# Reading a minibinder's interface with bacterial single-stranded DNA-binding protein

The target was bacterial single-stranded DNA-binding protein: MAGINKAILIGYLGADPEIRYTGSGMAVANFRIATTENWTNKNGERETRTEWHRIVAFGKLAEICGEYLHKGKQVYVEGRIQNRTWEDKDGNKRYITEIVATTLKMLGAPPSGGEAKELTVSPDEAIPPEEDDIPF

The starting design was a 63-residue minibinder: SNGPDYYTDDEIERKFLDYRKELEDLLKFYGNQLSDAIKRDIRETLRLVDAQIRLLRSYKARQ

Predicted starting complex, target first:
Amino acid sequence: MAGINKAILIGYLGADPEIRYTGSGMAVANFRIATTENWTNKNGERETRTEWHRIVAFGKLAEICGEYLHKGKQVYVEGRIQNRTWEDKDGNKRYITEIVATTLKMLGAPPSGGEAKELTVSPDEAIPPEEDDIPF
Amino acid sequence: SNGPDYYTDDEIERKFLDYRKELEDLLKFYGNQLSDAIKRDIRETLRLVDAQIRLLRSYKARQ
Repeated sequence: MAGINKAILIGYLGADPEIRYTGSGMAVANFRIATTENWTNKNGERETRTEWHRIVAFGKLAEICGEYLHKGKQVYVEGRIQNRTWEDKDGNKRYITEIVATTLKMLGAPPSGGEAKELTVSPDEAIPPEEDDIPF
Repeated sequence: SNGPDYYTDDEIERKFLDYRKELEDLLKFYGNQLSDAIKRDIRETLRLVDAQIRLLRSYKARQ
């Protein structure tokens, strides 16, 4: 029966994408993005939770990821949530959850206010304006 | 298979064919309950999924 399976994420890359190729030569890009939630708890204290999401892209989208994405880049991702199992070399079953990307957009900083950020970026922080940095 | 970063062509094709079917079924079974904006988004996603399937099949045909 029909159901909805769609993830929409905005987050920051933790490392440069890894690019691989299948036997037929199709590109595969793997990377992780961080999303951060912030809230104030009932004691008035600020809390933060960071979630890491495994992204996989194929074909032309994967080539774009490999060419344009790097550690610290902010992206918008839409995709399908896919659970995978595999057996490691010790025979243990392993579970991963990945987002099979169908749409990816590189995002710029909010309106200008800062310079280049260090590699460990909080989603709360503004990133330098893109118009001064196009085209790299 | 061999690990979380290893994908065969057949696995990739299956992933997109399965997603294609899910999106088609969503429109078929829930279309009357979905807003035009949501239906438009689903149809755009279908277009992207179909493009991925065509690309993969063109790569496989070169083998």

The site lay mostly across the target's beta strands, where hydrophobic residues such as M26, V28, F58 and V100 sat among charged ones such as R20, E78, R80 and E98. It also took in the target's loop at G23 and S24 and its N-terminal segment, M1 through K6. The binder consisted of a short leading loop and two helices.

Every structure and binding outcome here came from computation, and none was measured. Each candidate was made from the best design so far, called the reference, and compared with it. All substitutions were in the binder.

1. The first candidate combined P4I in the leading loop with Y59N in helix 2. The starting design had no reliable placement on the target, so neither original residue had assignable contacts. When the pair was modeled, the complex was destabilized, and the start remained the reference. This candidate could not be placed reliably either, leaving no structural explanation and no way to divide the blame.

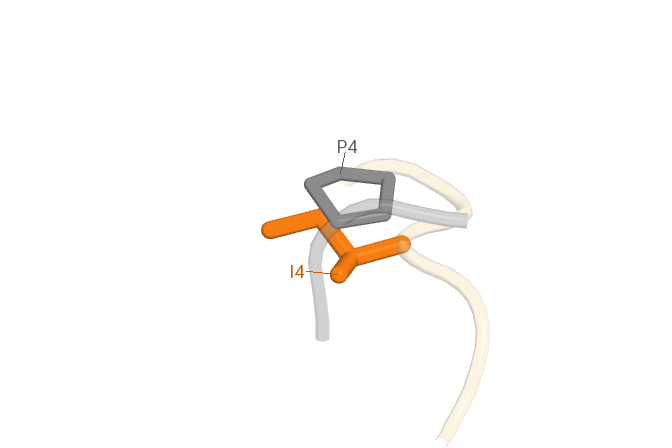
The P4I site, with the old binder laid onto the new pose and no target residue near enough to draw; close-ups show the old side chain in gray, the new one in orange and target residues in blue. Only one of the repeated predictions is pictured each time, with dashes for its possible hydrogen bonds; a bond that most other predictions lack is treated as absent in the text.

2. F16I and L26H both changed helix 1, at positions whose partners on the target were still unknown. Once they were made, the predicted interaction was undermined, and neither was kept. The binder again lacked a trustworthy pose. Losing an aromatic ring at 16 or adding a polar one at 26 could have been responsible, but the two were not tested separately.

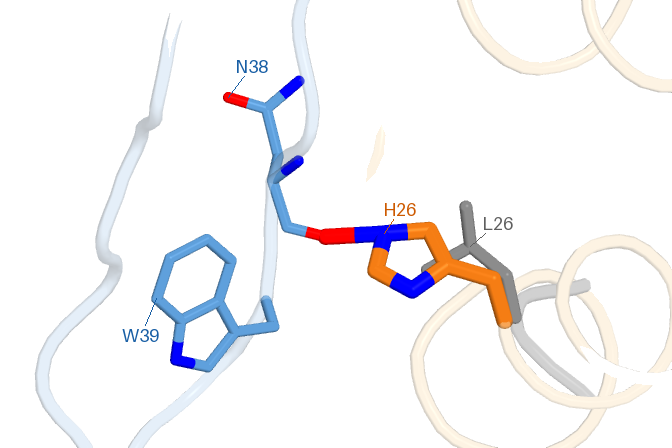
L26H near target N38 and W39, with the old binder laid onto the new pose.

3. L56V shortened a hydrophobic side chain in helix 2, where the leucine's contacts were uncertain. For this variant, predicted binding strength grew, and it became the reference. The binder now had a credible pose, with V56 resting against target M26. The more compact valine may have let the helix settle against that methionine, though there was no dependable earlier pose for comparison.

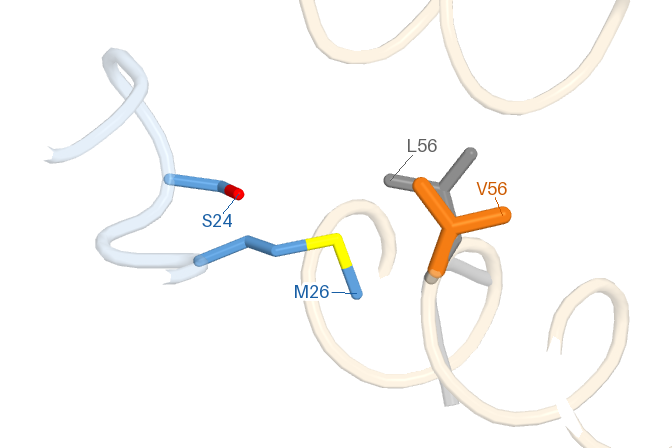
L56V beside target S24 and M26.

4. I12F put an aromatic ring in helix 1, where the isoleucine had nestled against target M26 and F58. When it was modeled, the complex was severely destabilized, so I12 stayed. The variant no longer had a well-defined position on the target. Phenylalanine is hydrophobic too, but larger and flatter, and it probably did not fit the space that isoleucine filled.

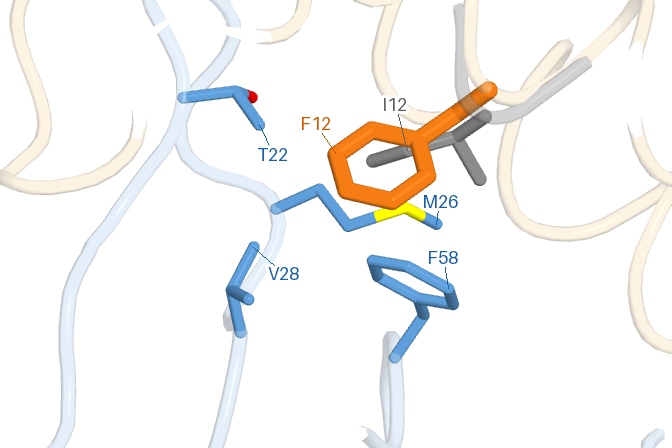
I12F among target T22, M26, V28 and F58, with the variant laid onto the earlier design's pose.

5. K15I and Y19H changed neighboring turns of helix 1. K15 had contacted target F58, formed a salt bridge with E98 and hydrogen-bonded to Q82 and, through its backbone, R80, while lying near the like charge of R84. Y19 had lain against target R80 and T102 and hydrogen-bonded to the backbone of N5. Once both substitutions were made, the predicted interaction was greatly strengthened, and both entered the reference. I15 packed against target F58, Q82 and V100, while H19 kept only the R80 contact. Binder Y6, D9 and L48 also lost contacts. Covering a hydrophobic patch and removing a positive charge near target R84 plausibly outweighed those losses, although the gain could be credited only to the pair.

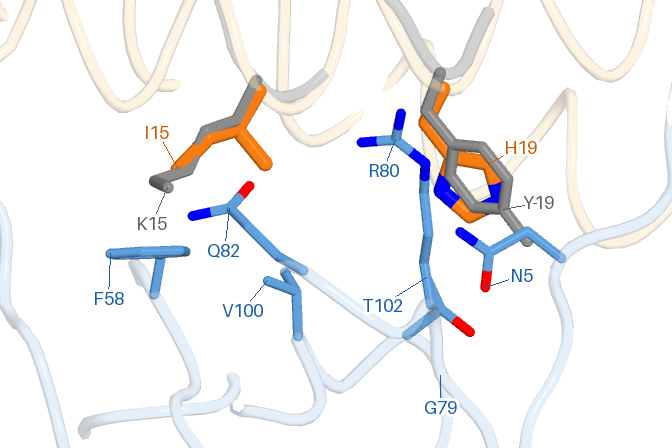
K15I and Y19H with target N5, F58, R80, Q82, V100 and T102.

6. Y59D replaced a helix 2 tyrosine that had lain across target S24, G25 and M26. For this variant, computed binding strength shrank sharply, and the tyrosine was retained. D59 only grazed target S24 and M26. A short, charged side chain probably could not cover the surface as the broad ring had. The earlier setback involving Y59N agreed with that reading, though P4I had accompanied it.

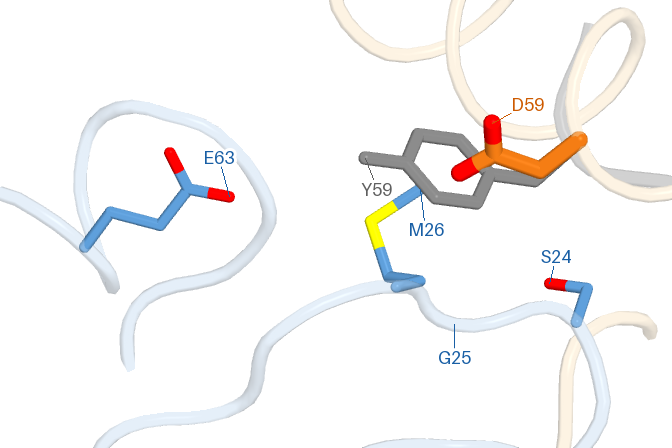
Y59D with target S24, G25, M26 and E63.

7. L26A trimmed a helix 1 leucine that had touched target I4. When it was modeled, the complex was strongly stabilized, and this candidate became the reference. A26 still met target I4, and now binder L23 and I42 did too, while binder D9 regained its packing against target T22. The small alanine likely made room for I4 to sit against both helices. That would also fit the poor showing of the earlier pair containing the bulkier H26.

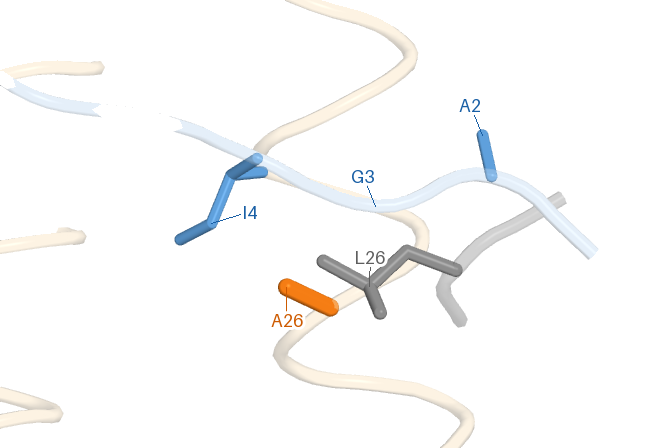
L26A next to target A2, G3 and I4.

8. G3S added a small polar side chain to the leading loop, where glycine had only brushed target W86. Once it was made, the predicted interaction was preserved at about the level of the reference, which kept G3. S3 made a similarly faint contact with target R20. The position seemed too peripheral for so modest a change to matter.

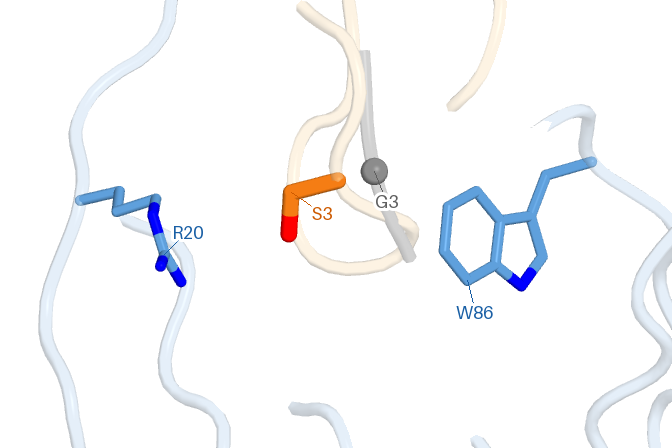
G3S with target R20 and W86.

9. H19W in helix 1 was paired with R47F in helix 2. H19 had leaned on target R80, whereas R47 had no consistent partner. For this variant, predicted binding strength persisted with little change, and neither substitution was adopted. W19 spread over target G79, R80, V100 and T102, F47 found no lasting contact, and binder Y6 gained a hydrogen bond to target R20. The wider footprint brought no evident benefit, perhaps because histidine already supplied the useful contact with R80.

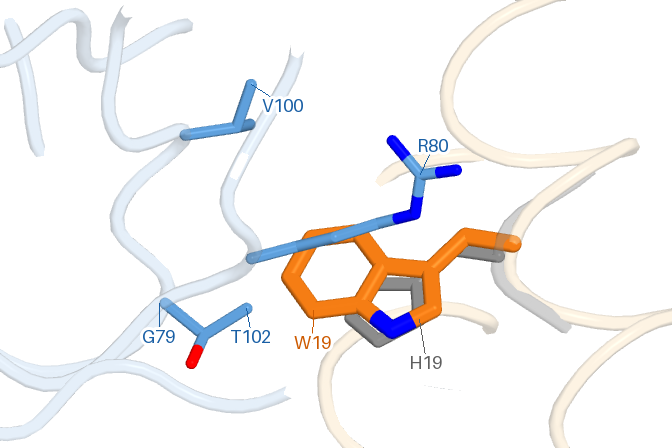
H19W against target G79, R80, V100 and T102.

10. R54A removed a long, positively charged side chain from helix 2 that had made no stable contact with the target. When it was modeled, the complex was essentially unaffected, and the reference stood. A54 was just as uninvolved, suggesting that this binder position contributed little to the interface.

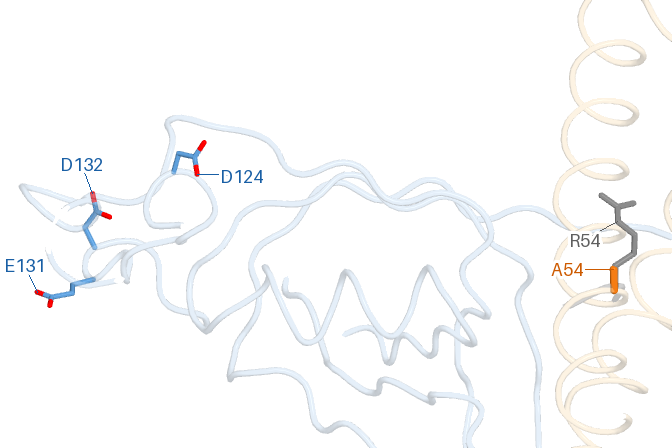
R54A with target D124, E131 and D132.

11. R47V changed another helix 2 arginine without a regular partner on the target, this time on its own. Once it was made, the computed interaction remained much as in the reference, so it was not carried forward. V47 formed no persistent contact, although the hydrogen bond from binder Y6 to target R20 appeared again. With arginine, phenylalanine and valine all giving similar results, position 47 looked tolerant.

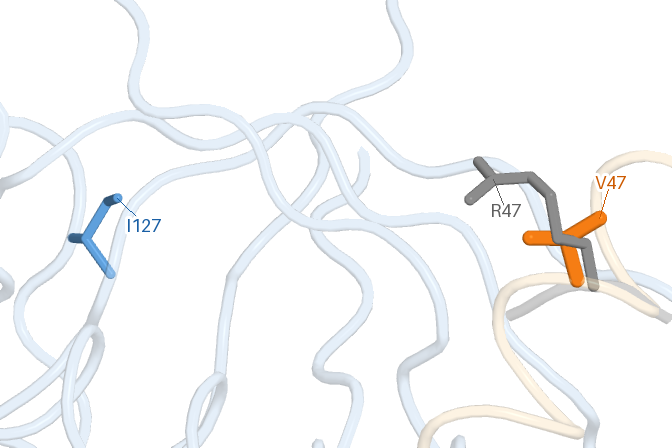
R47V with target I127.

12. D41R reversed a charge in helix 2, where the aspartate had formed a salt bridge with target K6 while sitting near the negative E78. For this variant, predicted binding strength shrank, and D41 stayed. R41 mirrored the arrangement, pairing with target E78 and facing the positive K6. Binder E22 gained contacts with target G3, I4 and N5, while binder Y30 lost target M1. Trading one salt bridge for another did not clearly explain the decline, though the longer side chain may have disturbed the target's N-terminal segment.

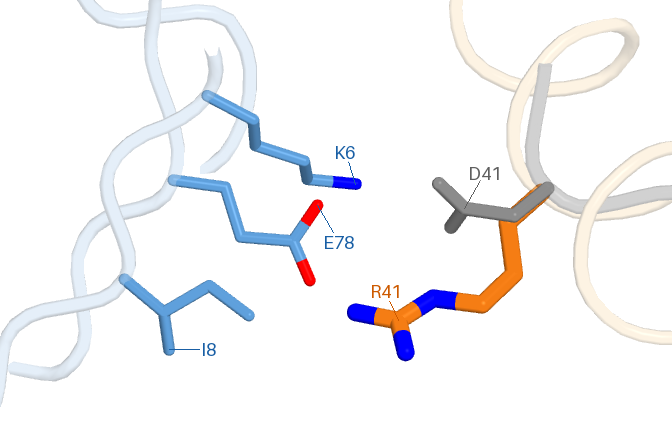
D41R with target K6, I8 and E78.

13. L48A cut back a helix 2 leucine that had only skimmed target T102 and T103. When it was modeled, the complex was about as stable as before, and the reference was unchanged. A48 kept a marginal contact with target T102, and binder D25 picked up target A2. The leucine had probably buried too little target surface to be missed.

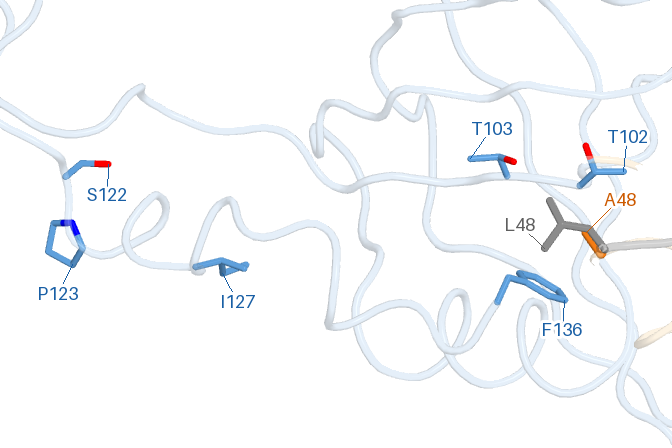
L48A with target T102, T103, S122, P123, I127 and F136.

14. Y30L exchanged a helix 1 tyrosine that had rested on target M1 for a smaller hydrophobic residue. Once it was made, the predicted interaction was roughly preserved, and Y30 remained in the reference. L30 met target A2, and binder E22 gained contacts with target G3, I4 and N5. Meanwhile, binder F29 and I42 lost target M1 and I4, respectively. The target's N-terminus appeared able to rearrange, with gains and losses about balancing.

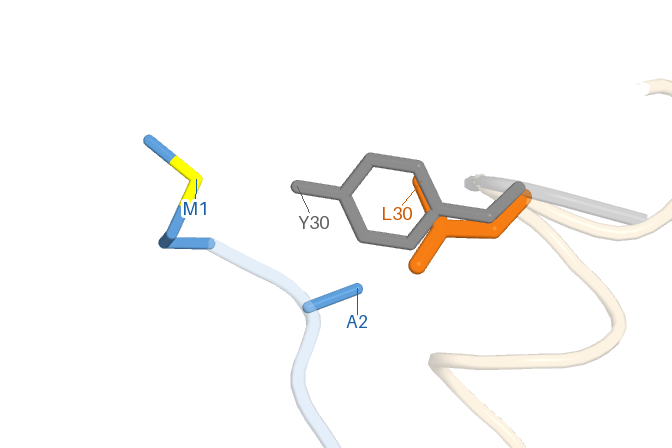
Y30L beside target M1 and A2.

15. D9V placed a nonpolar side chain early in helix 1. The aspartate had packed against target T22 and hydrogen-bonded to T22, S24 and the S24 backbone. For this variant, expected binding strength fell, and the substitution was dropped. V9 still touched target T22 but made none of those hydrogen bonds. New backbone hydrogen bonds from binder I15 to target R80 and from binder Y59 to target S24 apparently did not compensate. This hydroxyl-rich corner of the target likely needed a hydrogen-bond acceptor, which valine's side chain lacks.

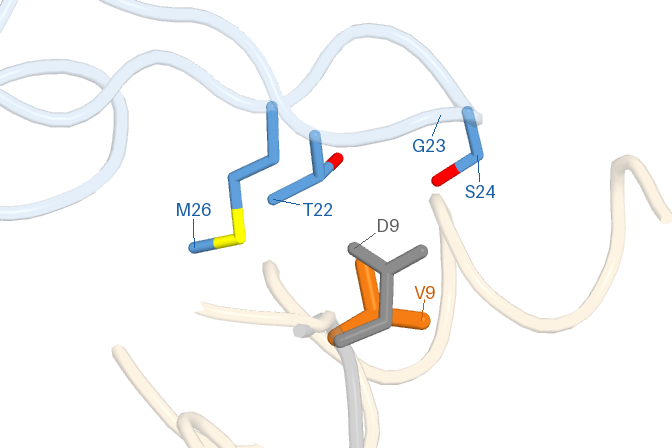
D9V with target T22, G23, S24 and M26.

16. H19E introduced a negative charge where the helix 1 histidine had lain against target R80. When it was modeled, the complex was destabilized, and H19 was kept. E19 touched R80 without forming a salt bridge. Binder D5 lost its salt bridge to target R54, binder L23 and Y30 lost target I4 and M1, and binder F29 and Y30 picked up target A2. Histidine, tyrosine and tryptophan all offer a ring that can lie against arginine, which may have suited this spot better than an opposite charge.

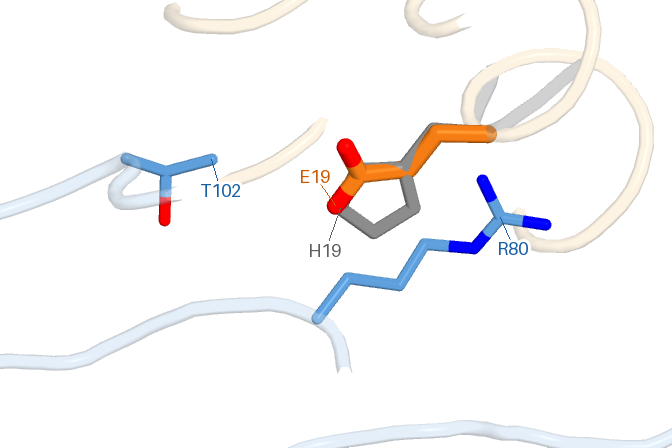
H19E with target R80 and T102.

17. E22L replaced a helix 1 glutamate that had formed a salt bridge with target R80. Once it was made, the predicted interaction was undermined, and E22 stayed. L22 packed against target G3, I4 and N5, and binder Y30 gained packing and a hydrogen bond with target A2. However, binder L23 lost target I4, and both F29 and Y30 lost target M1. The new contacts probably could not repay the broken salt bridge and the disrupted packing nearby.

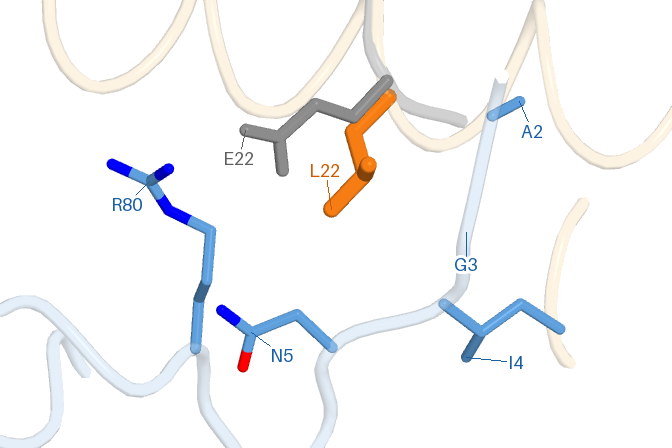
E22L with target A2, G3, I4, N5 and R80.

The best design overall was candidate 7, which carried K15I, Y19H, L26A and L56V and was predicted to bind far better than the start, with a confidently modeled interface: SNGPDYYTDDEIERIFLDHRKELEDALKFYGNQLSDAIKRDIRETLRLVDAQIRLVRSYKARQ

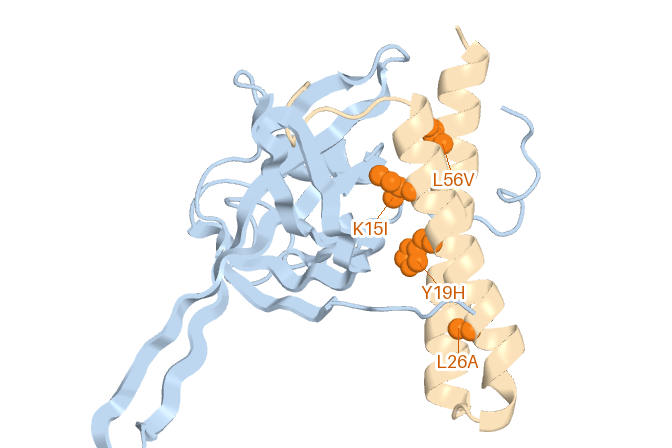
The whole final complex, with the target in pale blue, the binder in pale orange and the side chains that differ from the start as orange spheres.

Against this target, the predictions favored a closely fitted hydrophobic center. Binder I12, I15 and F16 covered the target patch formed by M26, F58 and V100, while binder L55, V56 and Y59 gathered around target M26. Size mattered at each spot: isoleucine was preferred to phenylalanine at 12, valine to leucine at 56, and a broad tyrosine to a short aspartate at 59. At 26, the models favored a small alanine, which shared target I4 with binder L23 and I42.

Around that center, the predictions favored specific polar partners: binder D9 for target T22 and S24, binder E22 for target R80, and binder D41 for target K6. A ring at 19 also appeared to suit R80, with histidine sufficient. Binder P4, D5 and Y7 extended the modeled interface through the leading loop, though none was tested alone. Binder positions 3, 30, 47, 48 and 54 tolerated the substitutions tried without a clear gain.

The changes to avoid, by these predictions, were extra bulk at 12 or 26, a short polar residue at 59, nonpolar replacements for the acids at 9 and 22, a glutamate at 19 and a reversed charge at 41.